Substitutions in a minibinder against a Bacillaceae DUF5063 protein

The target, a DUF5063 domain-containing protein from Bacillaceae: MKNEDVRSFLSSANHYCTLIDSLTCIEERSIEKLLVALLDLYLKAQQLPDVEPDNIKALQVEISLPKIDFGKYEYYWEVFDLYKLDEPECGSLSDDILDIYKDLKEGIILFEQEMTNEAIWHWKFHFEAHWGSHTVNALRALHSVKNDLI

The starting binder: MRSRRSRREIIRYLIRMLERYRRRGVPEEVQEIIDELLEALEEMEYSPSDAESVDRFLNAAKEAVAVIQRLLSR

Predicted starting complex, target first:
């Protein structure tokens, strides 16, 4: 059961990263694929087990990031803290997509080095601290893009 | 190296998590670690250092969180 949930997450993370690596242009079909991949990641992240890593200082690897251009849909309005009445800030779809990509890839590299607990802890910690919120922000922005496309 | 926004997000999450532990009560030695981490994190939130120094600190802070989690699970 725990191994099944981890393998399921890994499959979703690899699928997402492959999708981003092959992304060429922004059209309705690409937006739909991104929405599905992000929803699947979010669901699978909730199912990751709690683990105790042996070595947190494991990884110093540079991740090569693909180039993505969302054109006029690149920037959107958001707030940093939903429960403070602060002024809106500028969100970025390419930043969202690549922030998620980087956090996932770092865990995949740890997993490939047979540092399984470190990979799971890395994905789960950064889900809560970083890429999880970018996933939700990207989903909202991408949903709006989809509605704008004819 | 992480962006300025990414560092800000991680700092905010760490502060929230450590404050939750402090409110719920923890052993004295864990309390001291939490208090030191919070002071440093809050300082970085208001007076940002260079990106490399912040990234190194955040990596150390994540390591400390993993230790705290292990101590509290026992």

The site combined an aromatic patch (target Phe80, Trp121, Phe125, His126, His130 and His134) with acidic edges (including target Glu52, Glu78 and Glu89). The binder faced it with its first and third helices. All structures and binding effects here came from computation and would need testing at the bench. Each mutant was compared with the parent sequence, the best design up to that point; residues belong to the binder unless labelled as the target's.

1. The mutant p.Glu9Asp/p.Tyr13Thr/p.Ala66Val/p.Gln69Glu came out far behind in the prediction. The shorter Asp9 lost its hold on target Phe80 and His134, while Thr13 kept target Ala129 but gave up Phe125 and Glu128. Val66 added contacts and Glu69 retained a hydrogen bond, so lost reach in the first helix was a plausible cause.

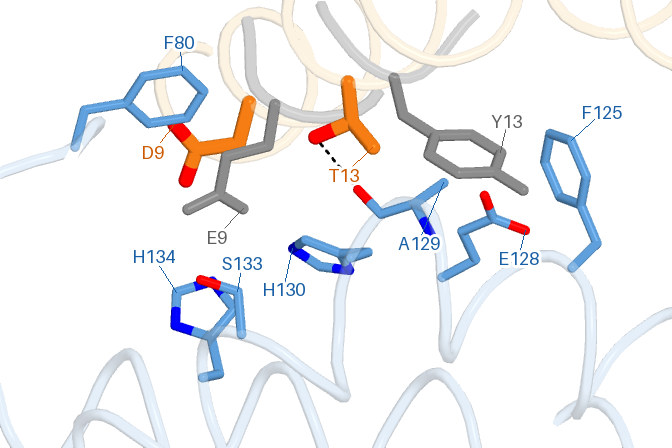
Substitutions p.Glu9Asp/p.Tyr13Thr near target Phe80, Phe125 and His134, with old side chains gray, new ones orange and target residues blue. The close-ups each come from a single predicted structure, whose polar contacts are dashed; the description keeps to bonds found in a majority of the models.

2. With p.Ser6Ile/p.Arg8Ile/p.Arg70Leu, the modelled interaction got much weaker. Ser6 had hydrogen-bonded to target His130, and the arginines had formed salt bridges with target Glu89 and Glu52. Hydrocarbon side chains can do neither, but no reliable pose emerged to show which loss mattered.

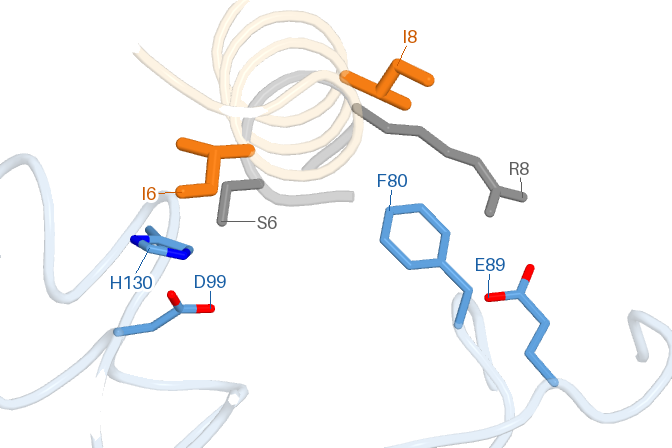
Substitutions p.Ser6Ile/p.Arg8Ile with target Phe80, Glu89 and His130.

3. Next, p.Tyr13Gln/p.Lys62Arg/p.Glu63Asn/p.Val65Ala was predicted to be very harmful. In the parent sequence, Tyr13 and Lys62 both lay against target Phe125, and Glu63 against target Ile56. The mutant could not be placed with confidence, leaving the cause open.

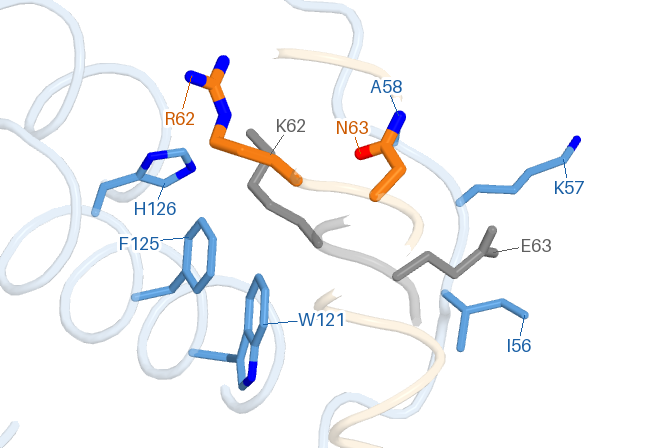
Substitutions p.Lys62Arg/p.Glu63Asn with target Ile56, Trp121, Phe125 and His126.

4. The combination p.Arg2Tyr/p.Glu9Arg/p.Ile11Val/p.Ser73Ala was predicted to be harmless, with no real gain, and was not kept. Tyr2 gave up salt bridges to target Asp103 and Glu106 but still bonded to target His126. Arg9 stayed on target Phe80 despite the reversed charge, suggesting that reach mattered more than charge there. Ala73 lost a hydrogen bond to target Glu52, and Val11 lay outside the interface.

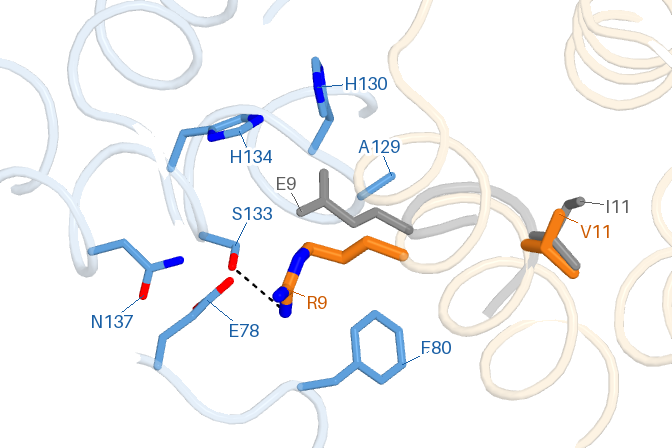
Substitutions p.Glu9Arg/p.Ile11Val with target Phe80, Ser133 and His134.

5. A large weakening of binding was predicted for p.Ser6Asp/p.Glu9Phe/p.Tyr13Leu. The original residues had met target His130, Phe80 and Phe125, respectively. A rigid ring at position 9 may have fitted poorly, though without a dependable pose that remained a guess.

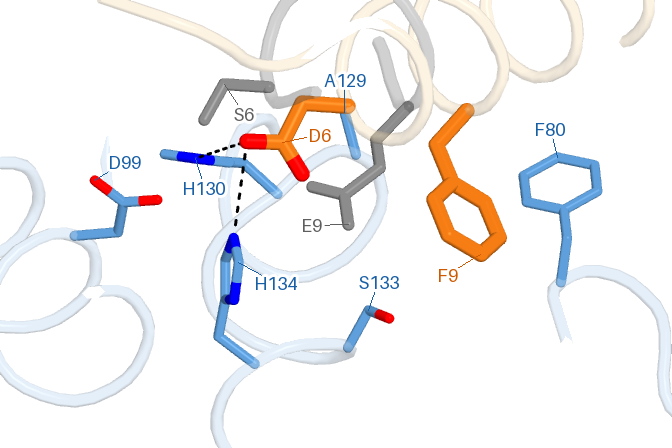
Substitutions p.Ser6Asp/p.Glu9Phe with target Phe80, His130 and His134.

6. The mutant p.Arg2Tyr/p.Glu9Met/p.Arg12Ser came out ahead in the prediction and became the parent sequence. Met9 traded a hydrogen bond for packing against three target rings, Phe80, His130 and His134, a setting that suits a flexible, nonpolar chain. Tyr2 and Ser12 gave up salt bridges, while Ser6 gained a hydrogen bond to target Asp99, and Glu63 one to the backbone of target Ala58. Methionine was an appealing explanation, but it was not tested alone.

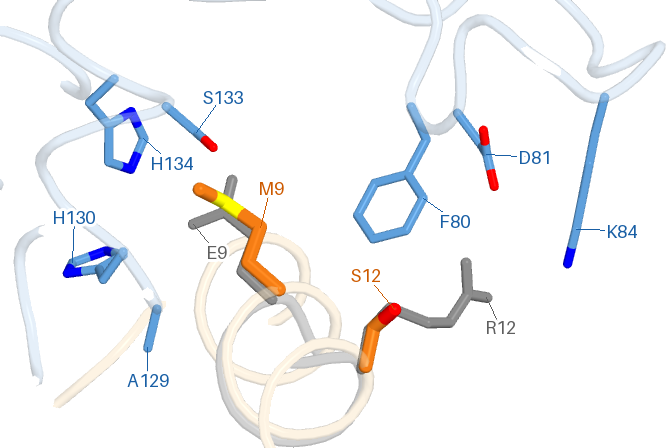
Substitutions p.Glu9Met/p.Arg12Ser with target Phe80, Asp81, His130 and His134.

7. For p.Arg5Glu/p.Met9Phe/p.Tyr13Leu/p.Ala66His, the modelled interaction got far weaker. No trustworthy pose was found. Arg5 had paired with target Glu78 and Glu89, which would probably repel a glutamate, and histidine may have crowded the spot where Ala66 met target Ile56 and Trp121.

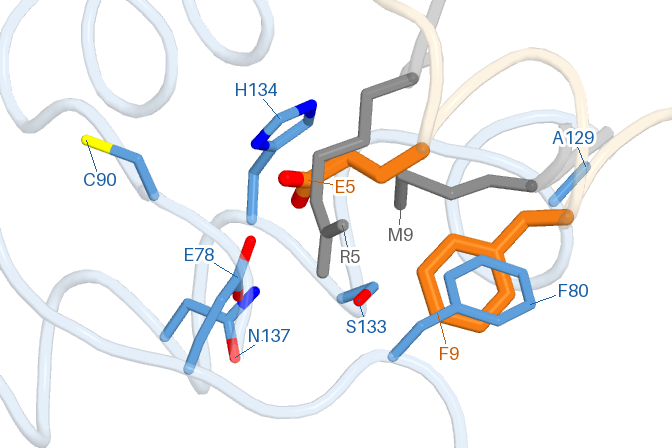
Substitutions p.Arg5Glu/p.Met9Phe with target Glu78, Phe80 and His134.

8. The mutant p.Ser6Arg/p.Arg8Asn/p.Glu63Met/p.Ser73His fell far behind in the prediction. Arg6 reached target Asp103 and Glu106, but the binder shifted. Asn8 lost target Phe80 and Glu89, Met63 lost the backbone bond to target Ala58, and His73 made no lasting contact. The new salt bridges apparently could not make up for the disturbed fit.

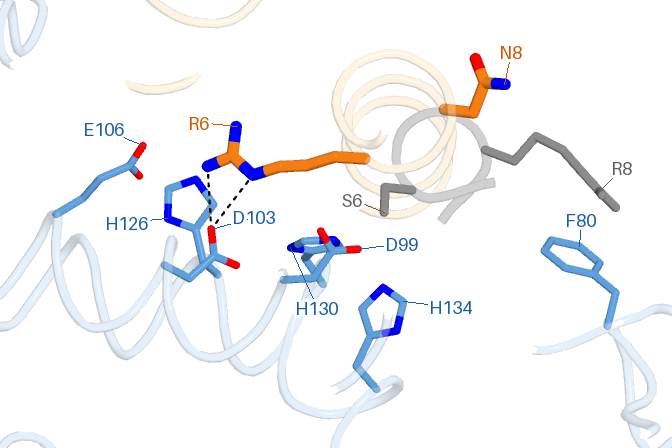
Substitutions p.Ser6Arg/p.Arg8Asn with target Phe80, Asp103 and Glu106.

9. Predicted binding hardly changed with p.Met1Gln/p.Ser6Asp/p.Ile33Arg/p.Arg70Ile, and the parent sequence stayed. Asp6 hydrogen-bonded to target His130 and His134 but sat near the like charges of target Asp95 and Asp99, effects that may have cancelled. Ile70 still rested on target Glu52 and Ile56, so the arginine's salt bridge seemed dispensable. Gln1 and Arg33 did not engage the target.

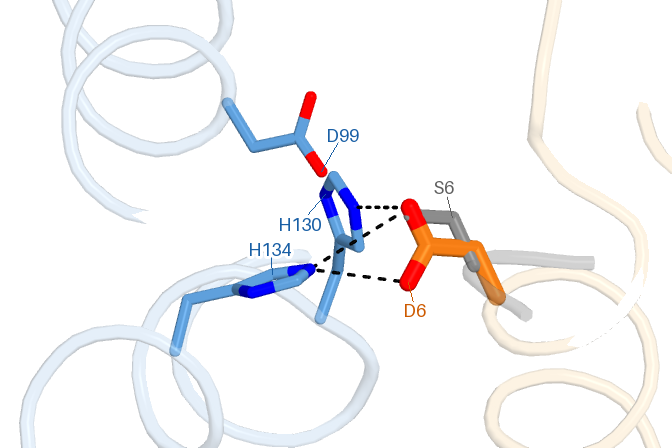
Substitution p.Ser6Asp with target Asp99, His130 and His134.

10. The set p.Arg5Tyr/p.Glu63Val/p.Gln69Tyr was predicted to weaken binding greatly. Tyr5 lay against target Glu78 and Phe80 but could not replace two salt bridges. Val63 kept only target Ile56, and Tyr69 lost the hydrogen bond to target Trp121. All three removed polar pairings, which probably contributed.

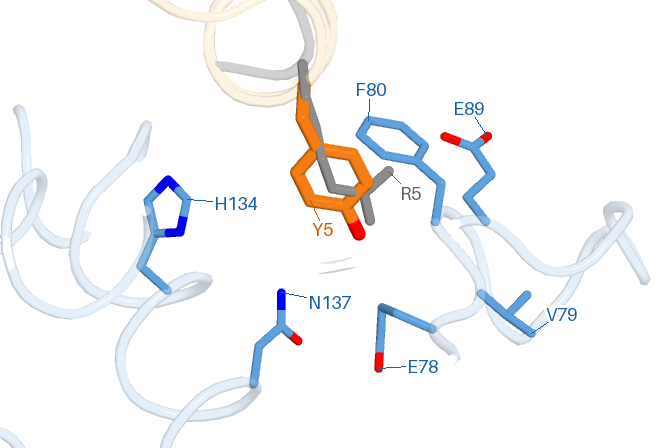
Substitution p.Arg5Tyr with target Glu78, Phe80 and Glu89.

11. The mutant p.Arg7Gln/p.Ser49Ile/p.Phe57Tyr/p.Arg70Ile was predicted to strengthen binding and became the parent sequence. Positions 7, 49 and 57 had no stable target contact before or after. Ile70 kept only its packing on target Glu52, while Tyr2 gained a hydrogen bond to target Asp103. These contacts did not readily explain the gain, especially as Ile70 had also appeared in the neutral mutant 9.

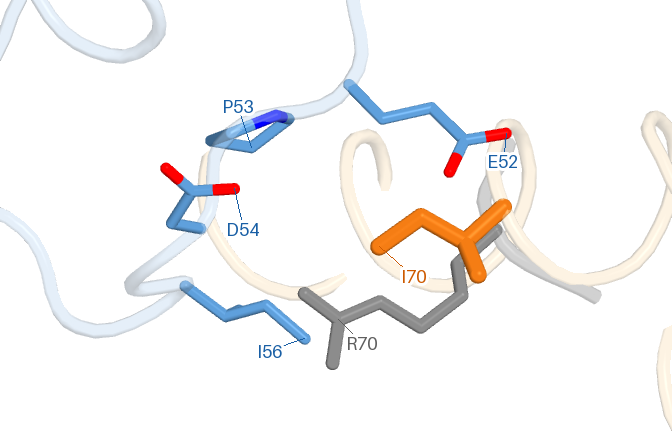
Substitution p.Arg70Ile with target Glu52, Pro53 and Ile56.

12. The combination p.Arg5Asn/p.Ser6Ala/p.Gln69Met/p.Ser73Val was predicted to be harmful. Asn5 lost the salt bridges to target Glu78 and Glu89. Ala6 still touched target His130 but had no hydroxyl to bond with it or with target Asp99. Met69 and Val73 dropped hydrogen bonds to target Trp121 and Glu52, so the cost may have been shared.

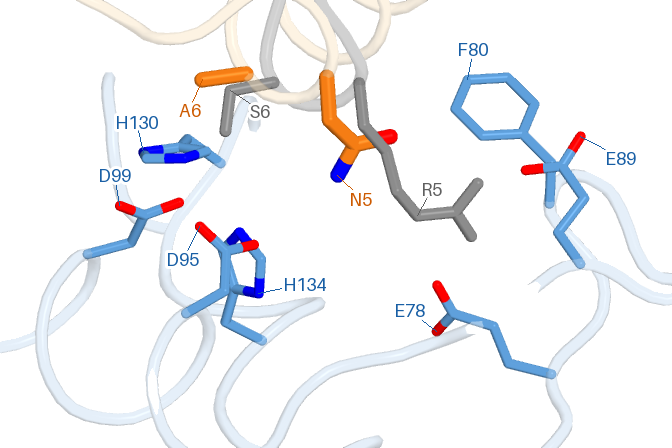
Substitutions p.Arg5Asn/p.Ser6Ala with target Glu78, Glu89, Asp99 and His130.

13. With p.Arg5Ala/p.Tyr13Arg/p.Leu14Ile/p.Gln69Tyr, the modelled interaction got much weaker. Arg13 exchanged packing on target Glu128 for a hydrogen bond to target Ser133, and Ile14 stayed on target Phe125. Ala5 lost contact altogether and Tyr69 only grazed target Trp121, echoing the polar losses of mutants 10 and 12.

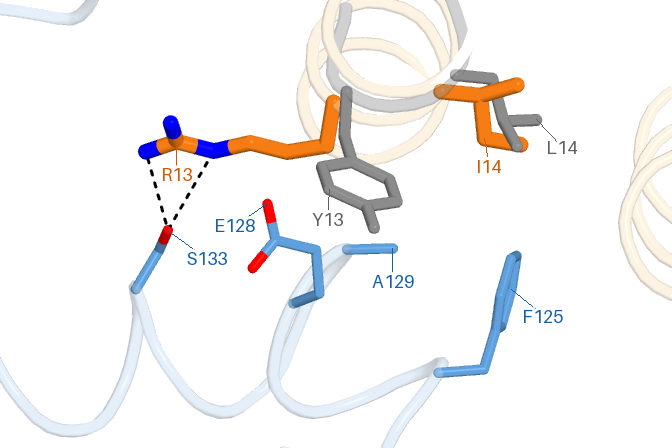
Substitutions p.Tyr13Arg/p.Leu14Ile with target Phe125, Glu128 and Ser133.

14. The mutant p.Asn59Leu/p.Lys62Leu/p.Glu63Gly came out behind in the prediction. Position 59 had little contact either way. Leu62 still met target Phe125 but lacked the amine that had bonded to target His126. Gly63 let go of target Lys57 and Ala58, and glycine may also have loosened the helix.

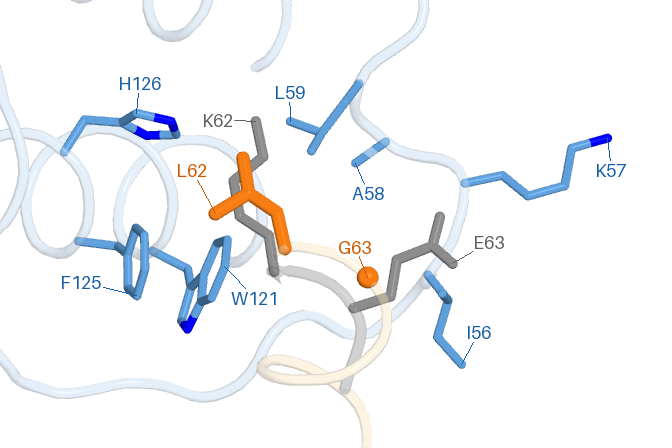
Substitutions p.Lys62Leu/p.Glu63Gly with target Lys57, Ala58, Phe125 and His126.

15. The prediction for p.Ser12Ala/p.Leu14Phe/p.Glu63Ala/p.Val65Gln was of much weaker binding. Phe14 remained on target Phe125, but the polar Gln65 only brushed the ring that valine had packed against, and Ala12 scarcely reached target Phe80. Ala63 lost target Lys57 and Ala58 despite favoring helices, hinting that the glutamate's own contacts mattered.

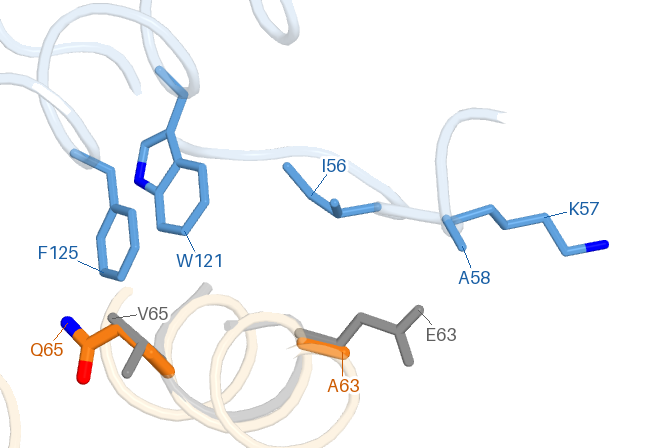
Substitutions p.Glu63Ala/p.Val65Gln with target Lys57, Ala58 and Phe125.

16. The mutant p.Tyr13Thr/p.Leu14Tyr/p.Glu63Ser was predicted to weaken binding. Thr13 and Tyr14 kept their predecessors' partners, though threonine offered less surface. Ser63 bonded to the backbone of target Ile56 instead of Ala58, and Tyr2 and Met9 lost contacts with target histidines. The replacement bond seemed insufficient to offset these changes.

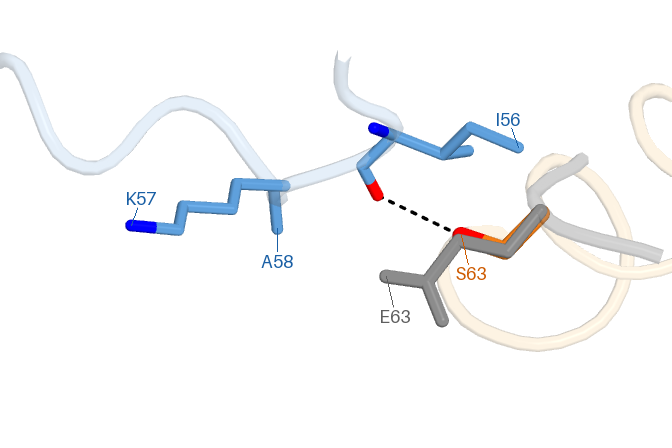
Substitution p.Glu63Ser with target Ile56, Lys57 and Ala58.

17. The combination p.Tyr13Phe/p.Asn59Asp/p.Val67Leu was predicted to be harmless but no better, and the parent sequence stayed. Phe13 kept target Glu128 and Ala129 and added Phe125, suggesting that the ring mattered more than the hydroxyl. Asp59 touched target Ala58, while Leu67, like valine, only skimmed target Ile56.

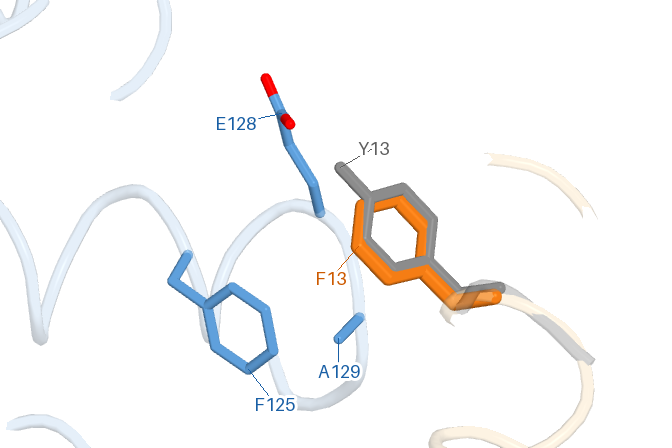
Substitution p.Tyr13Phe with target Phe125, Glu128 and Ala129.

The best design overall was mutant 11, carrying p.Arg2Tyr/p.Arg7Gln/p.Glu9Met/p.Arg12Ser/p.Ser49Ile/p.Phe57Tyr/p.Arg70Ile. It came out ahead of the starting binder in the prediction, with a confidently modelled interface.

Its sequence: MYSRRSQRMIISYLIRMLERYRRRGVPEEVQEIIDELLEALEEMEYSPIDAESVDRYLNAAKEAVAVIQILLSR

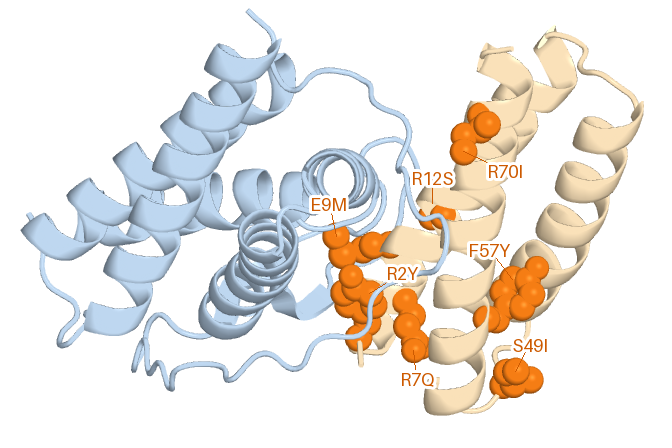
The final complex, with the target pale blue, the binder pale orange and side chains that differ from the start as orange spheres.

Because substitutions always came in groups, the lessons for single positions were inferences. In the first helix, the predictions favored Arg5 and Arg8 against target Glu78 and Glu89, and a small hydrogen-bonding residue at position 6, by target His130. They favored a long, flexible chain such as Met9 among target Phe80, His130 and His134, an aromatic ring at 13 over target Glu128 and Ala129, and Leu14 on target Phe125.

In the third helix, they favored Lys62 bonding to target His126, Glu63 reaching the backbone of target Ala58, and Gln69 bonding to target Trp121, with compact, nonpolar Val65 and Ala66 against target Phe125 and Trp121. The salt bridges at positions 2, 12 and 70 appeared expendable. The changes to avoid, on these predictions, were removing the positive charge at 5 or 8, putting aspartate or phenylalanine at 9, losing the ring at 13, and replacing Lys62, Glu63 or Gln69.